Scientist: An isoleucine on a loop of our target, a SET domain-containing protein from Glomeromycetes, offers a greasy side chain to the starting minibinder.

The target's sequence is MGKKITKSASVPQNWPSNITYLTSNEFFPPSIKPPNPFAFPLSKSKHPNNPFTSSHLLPISTSPPMPNPNVRIKKLPDDHPVYPGYGLFANKDLKKCNLVVCYTGKVTKREIGGEEGSDYVLGFGDEFCIDGYRQGSEGRFINDYRGILQKPNCIFHEFIDIQTGEIKMGVWVCSGTEKIKKGQEIMVSYGKSFWNSRGLLRS

The starting binder's sequence is MNVEKVLDSLEIFKSQLENTEGLPEEKRKKGIEATEILIKAIRKKGEGITKEEIREHLKKIREEYPGPVVDALIYIVERAMEE

The predicted pose of the binder on its target:
């Protein structure tokens, strides 16, 4: 356990003890980390609820605090389709097009993919994926909207952290969502951008 | 290369810098200055400007304004030029 995050006592409330909280991505092997945005290939985005005016350009932002006090991990009630499980909820009103949290994890090349059995693998640009299975951030607790909401209220989209130059995965309030009110569940579409959607194994 | 699209991308980037929460004001100001230098250079030359001329301007801007904000500017411009 020489690499546990011992310098930060701060994890989100209800964070599971068996999952490492990551404030930044871990690249595996470390040599794949791009030195700057030029080395990060990304095809044009075609998300229908994309809050950005240019669909093919990465947005810029500062990263939200980690942990983010504006969200809350909660155990789901008995009548929730994902029960027994956890969800991510707004802890303040979250405005249209705002960056809510980062989705962190272990980044690998797409051809390697995530850990066997993971349901937490998210595409990250054209050549990478992020696995939030054994390590990650609040974003790993975001559930798919189907069966609960009429439409997702957030999307995943890569962005450039303007303070560090690092490309990160963000969770953004949809442009079609006026706001997410305090207490409401944050929900996305798991769509085709997830390689290891529930019950499907990557090869 | 579509010069108007490059200029549109630069105006969007400038607007993003103006509205980004938590960005230190000195970094914001320098980033906007760097972006405006490029916008002005492209508008002065007009539609005849080449990708190589834009890259030369970016090189000079990066030397005067080093850091992640200008690295992001370069990324956005290079992506816009490849469209």
């Amino acid at each position: 356990m020489g690499k546990k995050i011992t310098k930060s006592a701060s994890v989100p409330q209800n964070w599971p003890s068996n999952i490492t909280y990551l404030t930044s991505n871990e690249f595996f092997p470390p040599s794949i980390k791009p030195p700057n945005p030029f080395a990060f290939p990304l095809s044009k985005s075609k998300h229908p609820n994309n809050p950005f005016t240019s669909s093919h350009l990465l947005p810029i932002s500062t990263s939200p605090p980690m942990p983010n006090p504006n969200v809350r991990i909660k155990k789901l009630p008995d009548d929730h389709p994902v029960y027994p499980g956890y969800g991510l909820f707004a802890n303040k009103d979250l405005k249209k097009c705002n960056l809510v949290v980062c989705y962190t994890g272990k980044v690998t090349k797409r051809e390697i993919g995530g850990e066997e059995g993971s349901d937490y693998v998210l595409g990250f640009g054209d050549e990478f994926c992020i696995d939030g299975y054994r390590q990650g951030s609040e974003g790993r607790f975001i559930n798919d909207y189907r069966g609960i909401l009429q439409k997702p209220n957030c999307i995943f989209h890569e962005f450039i952290d303007i303070q560090t130059g690092e490309i990160k995965m963000g969770v953004w309030v949809c442009s079609g969502t006026e706001k997410i009110k305090k207490g409401q569940e944050i929900m996305v579409s798991y769509g085709k951008s997830f390689w290891n959607s529930r019950g499907l194994l990557r090869s | 290369m579509n010069v108007e699209k490059v200029l549109d991308s630069l105006e969007i980037f400038k607007s993003q810098l103006e509205n980004t929460e938590g960005l230190p004001e000195e970094k914001r100001k320098k980033g906007i200055e760097a972006t405006e230098i490029l916008i002005k250079a492209i508008r002065k030359k007009g539609e005849g400007i080449t990708k190589e001329e834009i890259r030369e301007h970016l090189k000079k801007i990066r030397e005067e304004y080093p850091g992640p904000v200008v690295d992001a500017l370069i990324y956005i411009v290079e992506r816009a030029m490849e469209e």

Colleague: That is the target's Ile162. Nearby lie its loop residues Leu58 and Ile60, Ile160 on a strand and Phe38 in a helix. The binder meets them with helix 1, the following loop and helix 4. All structures and binding effects here are predictions from modelled interfaces, not measurements.

Scientist: Take L17Y, L23F and P24K together. The binder's Leu17, in helix 1, touches the target's Ile60 and Ile162, while its loop residues Leu23 and Pro24 touch Ile162 and Gln163 respectively. Harmful or helpful?

Colleague: Very harmful, by prediction. The design cannot be placed reliably on the target. Two aromatic rings may crowd Ile162, but no replacement can be blamed individually.

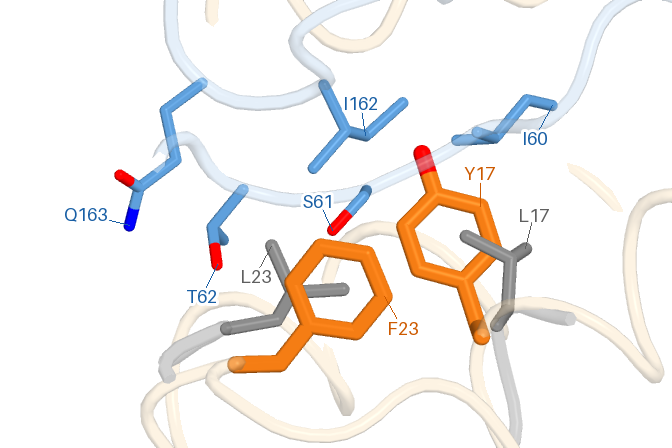
L23F and L17Y near the target's Ile60, Ile162 and Gln163, with old side chains gray, new ones orange and target residues blue. Here and below, any dashes link polar atoms that lie close in one sampled model; only those that persist from model to model count as bonds in the text.

Scientist: Categorise F13Y, P68F and I74V. Phe13, in helix 1, touches the target's Ile60 and Ile162. In helix 4, Pro68 meets Gln163 and Thr164, and Ile74 meets Phe38.

Colleague: Affinity-reducing, the prediction says. With three contact residues changed and the binding position uncertain, the cause stays open.

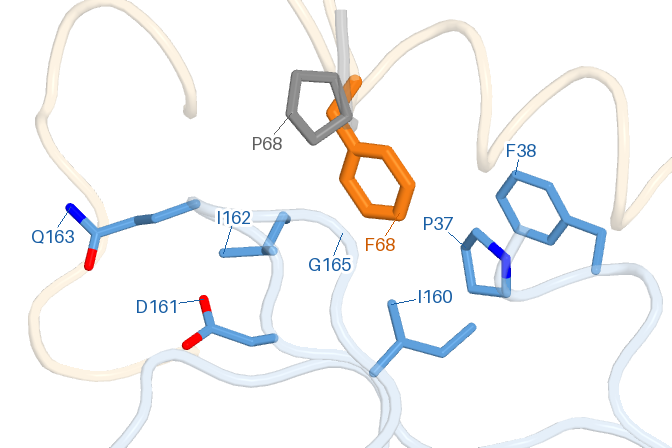
P68F with the target's Ile162, Gln163 and Gly165.

Scientist: Are L17I, A72D and A80I an improvement or a regression? Leu17 touches the target's Ile60 and Ile162. In helix 4, Ala72 faces Ile160 and Ala80 has no consistent partner.

Colleague: A large predicted regression, with no dependable placement. Burying aspartate's charge against Ile160 is a plausible cost, though the other replacements may contribute.

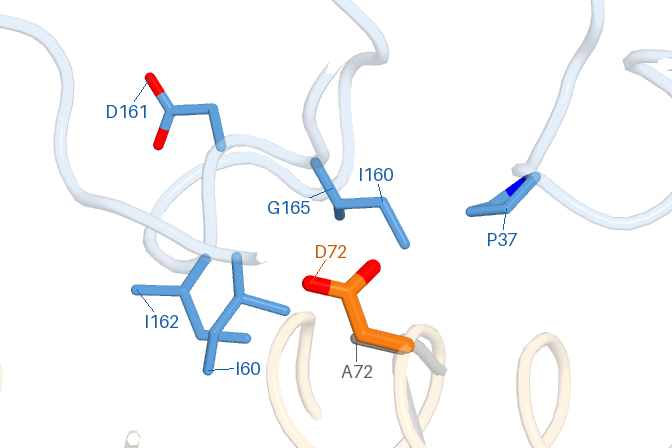
A72D, laid onto the earlier design's pose, near the target's Ile160 and Ile162.

Scientist: Tyr75, in helix 4, lies against the target's Pro37, Phe38, Leu58 and Ile160. Is the binder worse after Y75L?

Colleague: No, it is expected to bind about the same. Leucine keeps those partners except Leu58, and the binder's Pro24 leaves Gln163. The ring and hydroxyl seem dispensable, but the starting design stays.

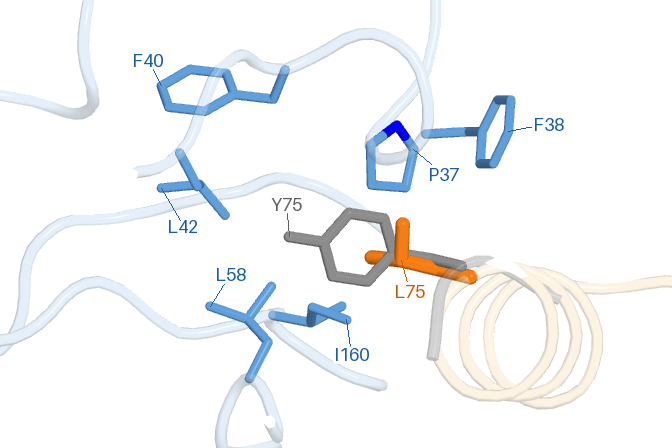
Y75L among the target's Pro37, Phe38, Leu58 and Ile160.

Scientist: Are F13Y, E21L and L23M harmful or helpful? Phe13 and Leu23 both touch the target's Ile162, and Glu21, in the binder's loop, makes a backbone hydrogen bond to Thr62.

Colleague: Harmful, the models suggest, and the docking is unreliable. An added hydroxyl or a more flexible methionine could loosen the hydrophobic fit, but their effects are inseparable here.

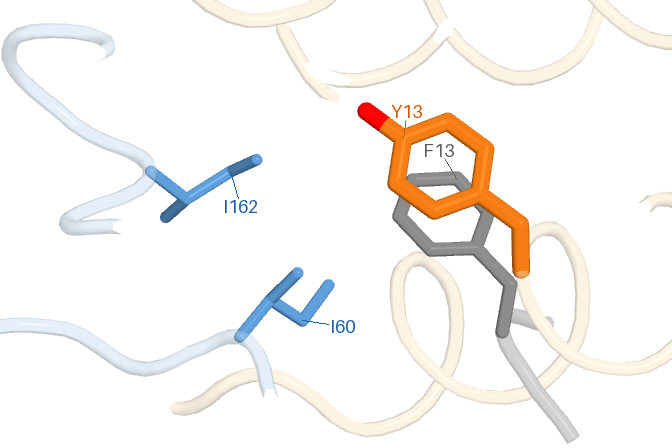
F13Y beside the target's Ile60 and Ile162.

Scientist: Categorise I12N, G22F and Y75W. Ile12, in helix 1, has no regular contact, the loop's Gly22 grazes the target's Thr62 and Gln163, and Tyr75 covers the patch around Phe38.

Colleague: Strongly affinity-reducing, as computed, with no trustworthy arrangement. Losing glycine could strain the loop, or tryptophan could be too bulky.

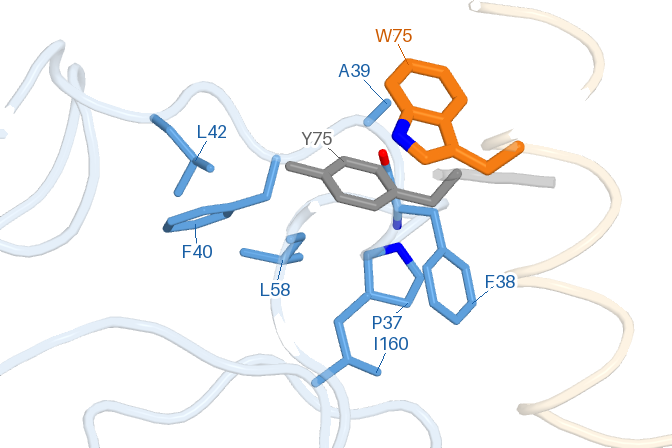
Y75W near the target's Pro37, Phe38, Leu58 and Ile160.

Scientist: Now L23Q alone, where leucine rests against the target's Ile162. An improvement or a regression?

Colleague: A large regression in predicted binding. One replacement is enough to leave the placement uncertain. Glutamine's polar amide is probably a poor substitute for leucine's hydrocarbon tip beside an isoleucine.

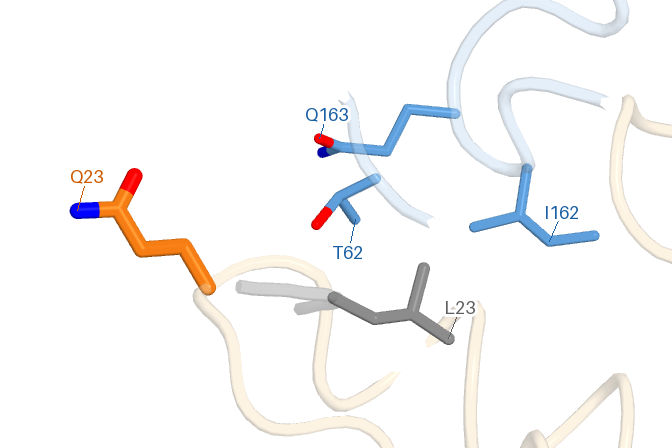
L23Q, laid onto the earlier design's pose, near the target's Thr62, Ile162 and Gln163.

Scientist: Is the binder worse after F13W, E21N and E83H? Phe13 touches the target's Ile60 and Ile162, Glu21 bonds to Thr62, and the terminal Glu83 forms a salt bridge with Lys44.

Colleague: Yes, it is predicted to bind worse, and no convincing complex emerges. Either the larger ring or the loss of Glu83's negative charge might matter.

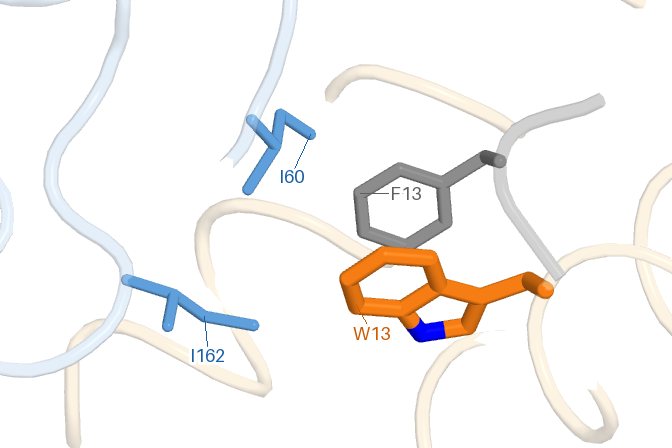
F13W beside the target's Ile60 and Ile162.

Scientist: Is E21T harmful or helpful? Glu21 contributes that backbone hydrogen bond to the target's Thr62.

Colleague: Helpful, apparently, in the models, so this becomes the best design so far. Thr21 keeps the bond, while the binder's Leu17 loses Ile162 and Pro24 loses Gln163. Those contacts don't explain the gain; perhaps a short, branched side chain steadies the loop.

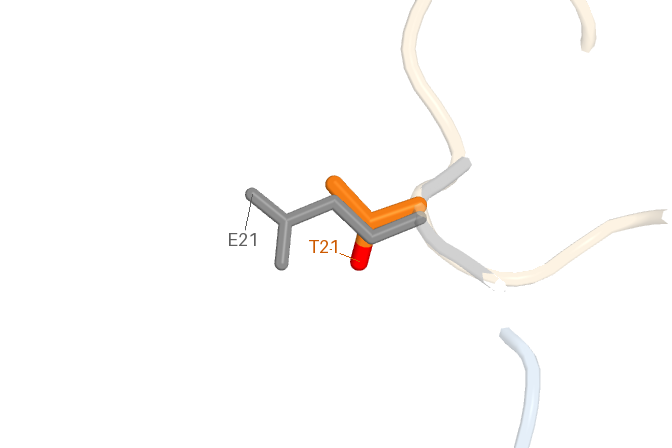
E21T, with no target residue close enough to be drawn.

Scientist: With Thr21 kept, categorise K5I. Lys5, in helix 1, has no lasting contact with the target.

Colleague: Affinity-reducing, by prediction. Isoleucine only brushes the target's His56. It may trade a well-solvated charge for exposed hydrophobic surface while burying almost nothing.

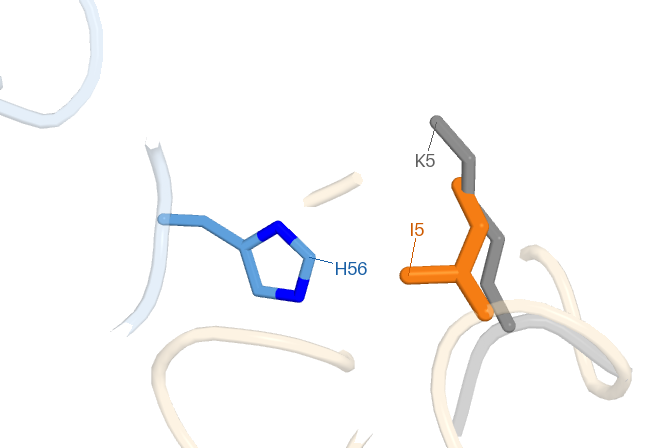
K5I near the target's His56.

Scientist: Do Q16L, I74P and Y75S make an improvement or a regression? Gln16, in helix 1, touches the target's Ile60, while Ile74 and Tyr75 both lie against Phe38.

Colleague: A large computed regression, with the binding position in doubt. Proline may disrupt helix 4 and serine offers little hydrophobic cover, though neither is tested alone.

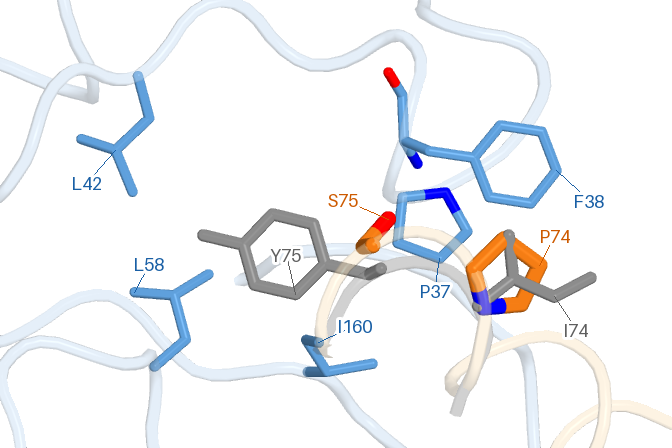
Y75S and I74P, laid onto the earlier design's pose, near the target's Pro37, Phe38 and Leu58.

Scientist: Leu23 still touches the target's Ile162. After L23V, is the binder worse than the best design so far?

Colleague: Yes, it is expected to bind far worse. Valine still touches Ile162, and the binder's Tyr75 even gains Ile167, so the contacts alone don't account for it. Taken with glutamine's result, this suggests the position needs leucine's reach and shape as well as its hydrophobicity.

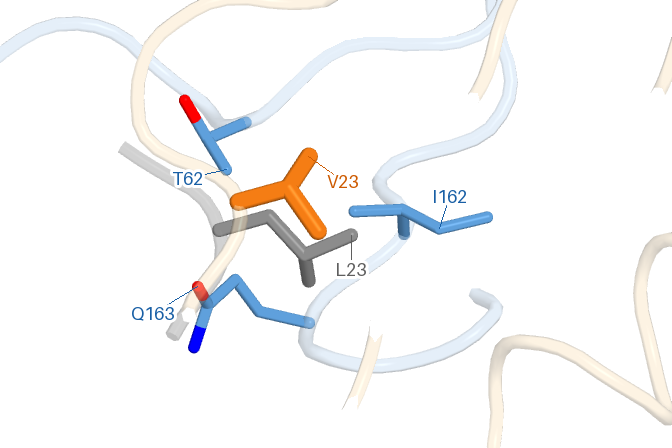
L23V near the target's Thr62, Ile162 and Gln163.

Scientist: Are D8E, I12F and Y75L harmful or helpful? In helix 1, Asp8 has no settled partner and Ile12 just grazes the target's Ser55. Tyr75 covers Pro37, Phe38, Leu58 and Ile160.

Colleague: Helpful, according to the prediction, and all three are carried forward. Glu8 skims the target's Ser54 and Leu57, Phe12 lies against Phe52 and Leu57, and Leu75 keeps all but Pro37. The binder's Gln16 gains Pro59 and a hydrogen bond to Ile60's backbone, and Arg79 gains Leu58, while Asp71 leaves Pro37 and Ile76 leaves Leu57. Since Y75L alone looked neutral earlier, Phe12's new hydrophobic contact is a plausible cause, but it isn't isolated.

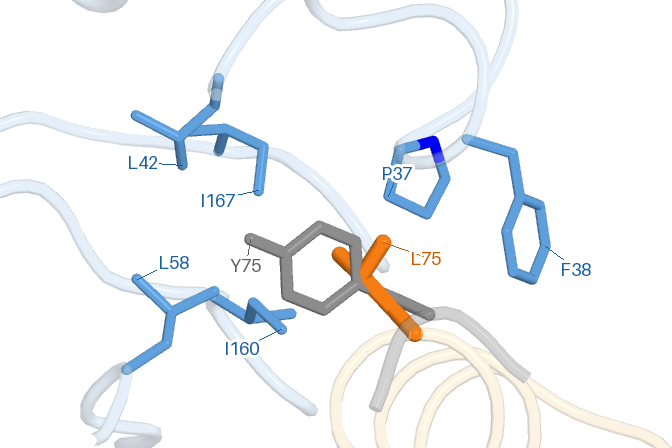
Y75L among the target's Phe38, Leu58, Ile160 and Ile167.

Scientist: Categorise P68H on that design. Pro68, in helix 4, touches the target's Gln163 and Thr164.

Colleague: Affinity-enhancing, as modelled, giving a new best design so far. His68 keeps both partners, reaches Gly165 and hydrogen-bonds to Thr164's backbone. Histidine can donate hydrogen bonds where proline cannot, which probably suits this polar stretch of the target.

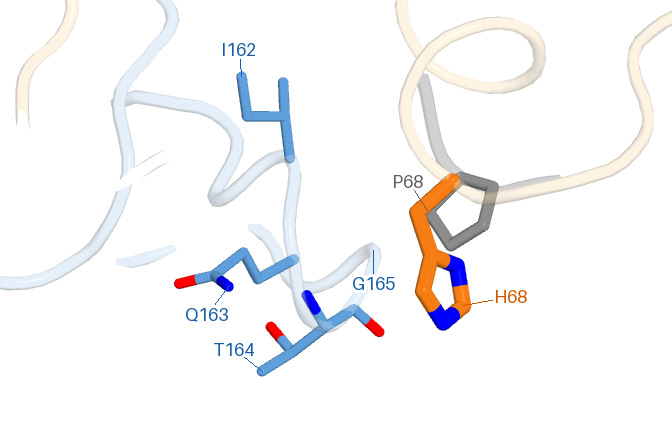
P68H beside the target's Gln163, Thr164 and Gly165.

Scientist: Leu75 now touches the target's Phe38 and Leu58. Is L75F an improvement or a regression?

Colleague: A predicted regression, so leucine stays. Phenylalanine adds Ile160, but the binder's His68 loses its bond to Thr164. Tyrosine matched leucine earlier, so a ring can fit; in this design it may shift helix 4 at that bond's expense.

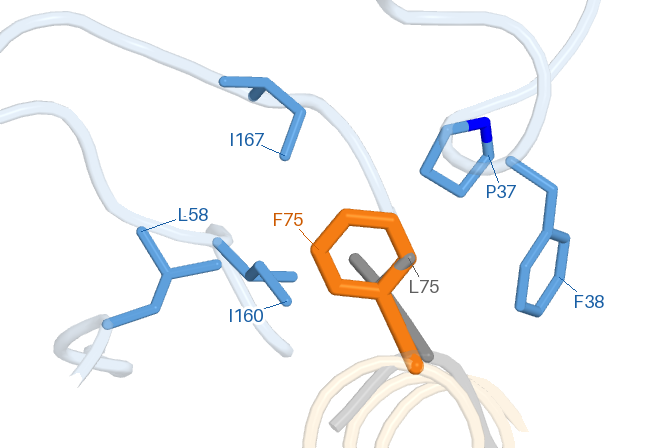
L75F among the target's Phe38, Leu58 and Ile160.

Scientist: Phe13 now touches the target's Ile60. Is the binder worse after F13Y alone?

Colleague: Yes, it is computed to bind worse. Tyrosine still meets Ile60, and the binder's Glu83 regains its salt bridge with Lys44, but Leu17 loses Ile60 and Ile76 loses Leu58. The hydroxyl may disturb close hydrophobic packing, consistent with the earlier designs that enlarge this ring.

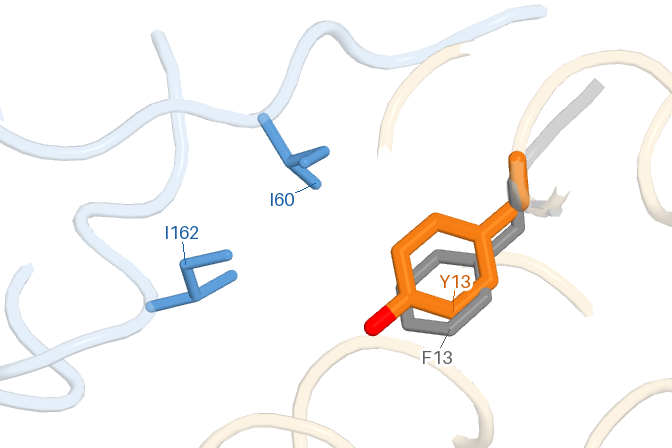
F13Y beside the target's Ile60 and Ile162.

Scientist: Which design is best overall?

Colleague: The one carrying D8E, I12F, E21T, P68H and Y75L. It is predicted to bind far better than the starting design, with a confidently modelled interface.

Its sequence is MNVEKVLESLEFFKSQLENTTGLPEEKRKKGIEATEILIKAIRKKGEGITKEEIREHLKKIREEYPGHVVDALILIVERAMEE

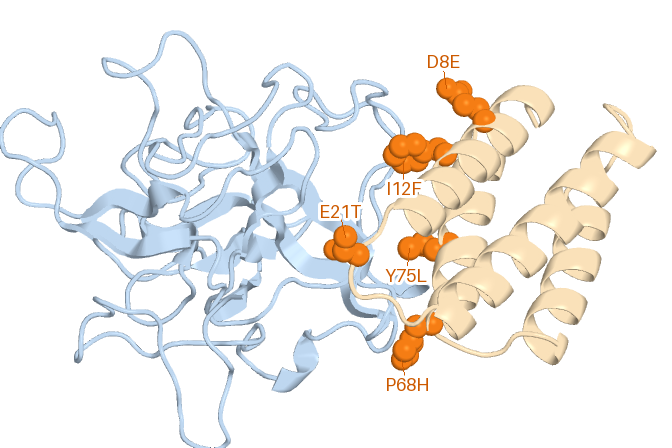
The whole final complex, with the target pale blue, the binder pale orange and side chains that differ from the start as orange spheres.

Scientist: What does this target want from a binder?

Colleague: The predictions favor closely fitted hydrophobic side chains: the binder's Leu23 against the target's Ile162, Phe13 and Leu17 against Ile60, and probably Phe12 against Phe52 and Leu57. Along helix 4, Ala72 meets Ile160, while Ile74, Leu75 and Ile76 cover Phe38 and Leu58.

Around that core, they favor threonine at 21, which keeps the backbone bond to Thr62, and polar side chains that reach the target's backbone: Gln16 to Ile60, His68 to Thr164, and Arg79 to Leu42 and Ser43.

They disfavor a polar or shorter residue at binder position 23, tyrosine at 13, isoleucine at 5 and, alongside His68, phenylalanine at 75. A charge at 72 and proline at 74 look risky too, though that evidence comes only from combined replacements.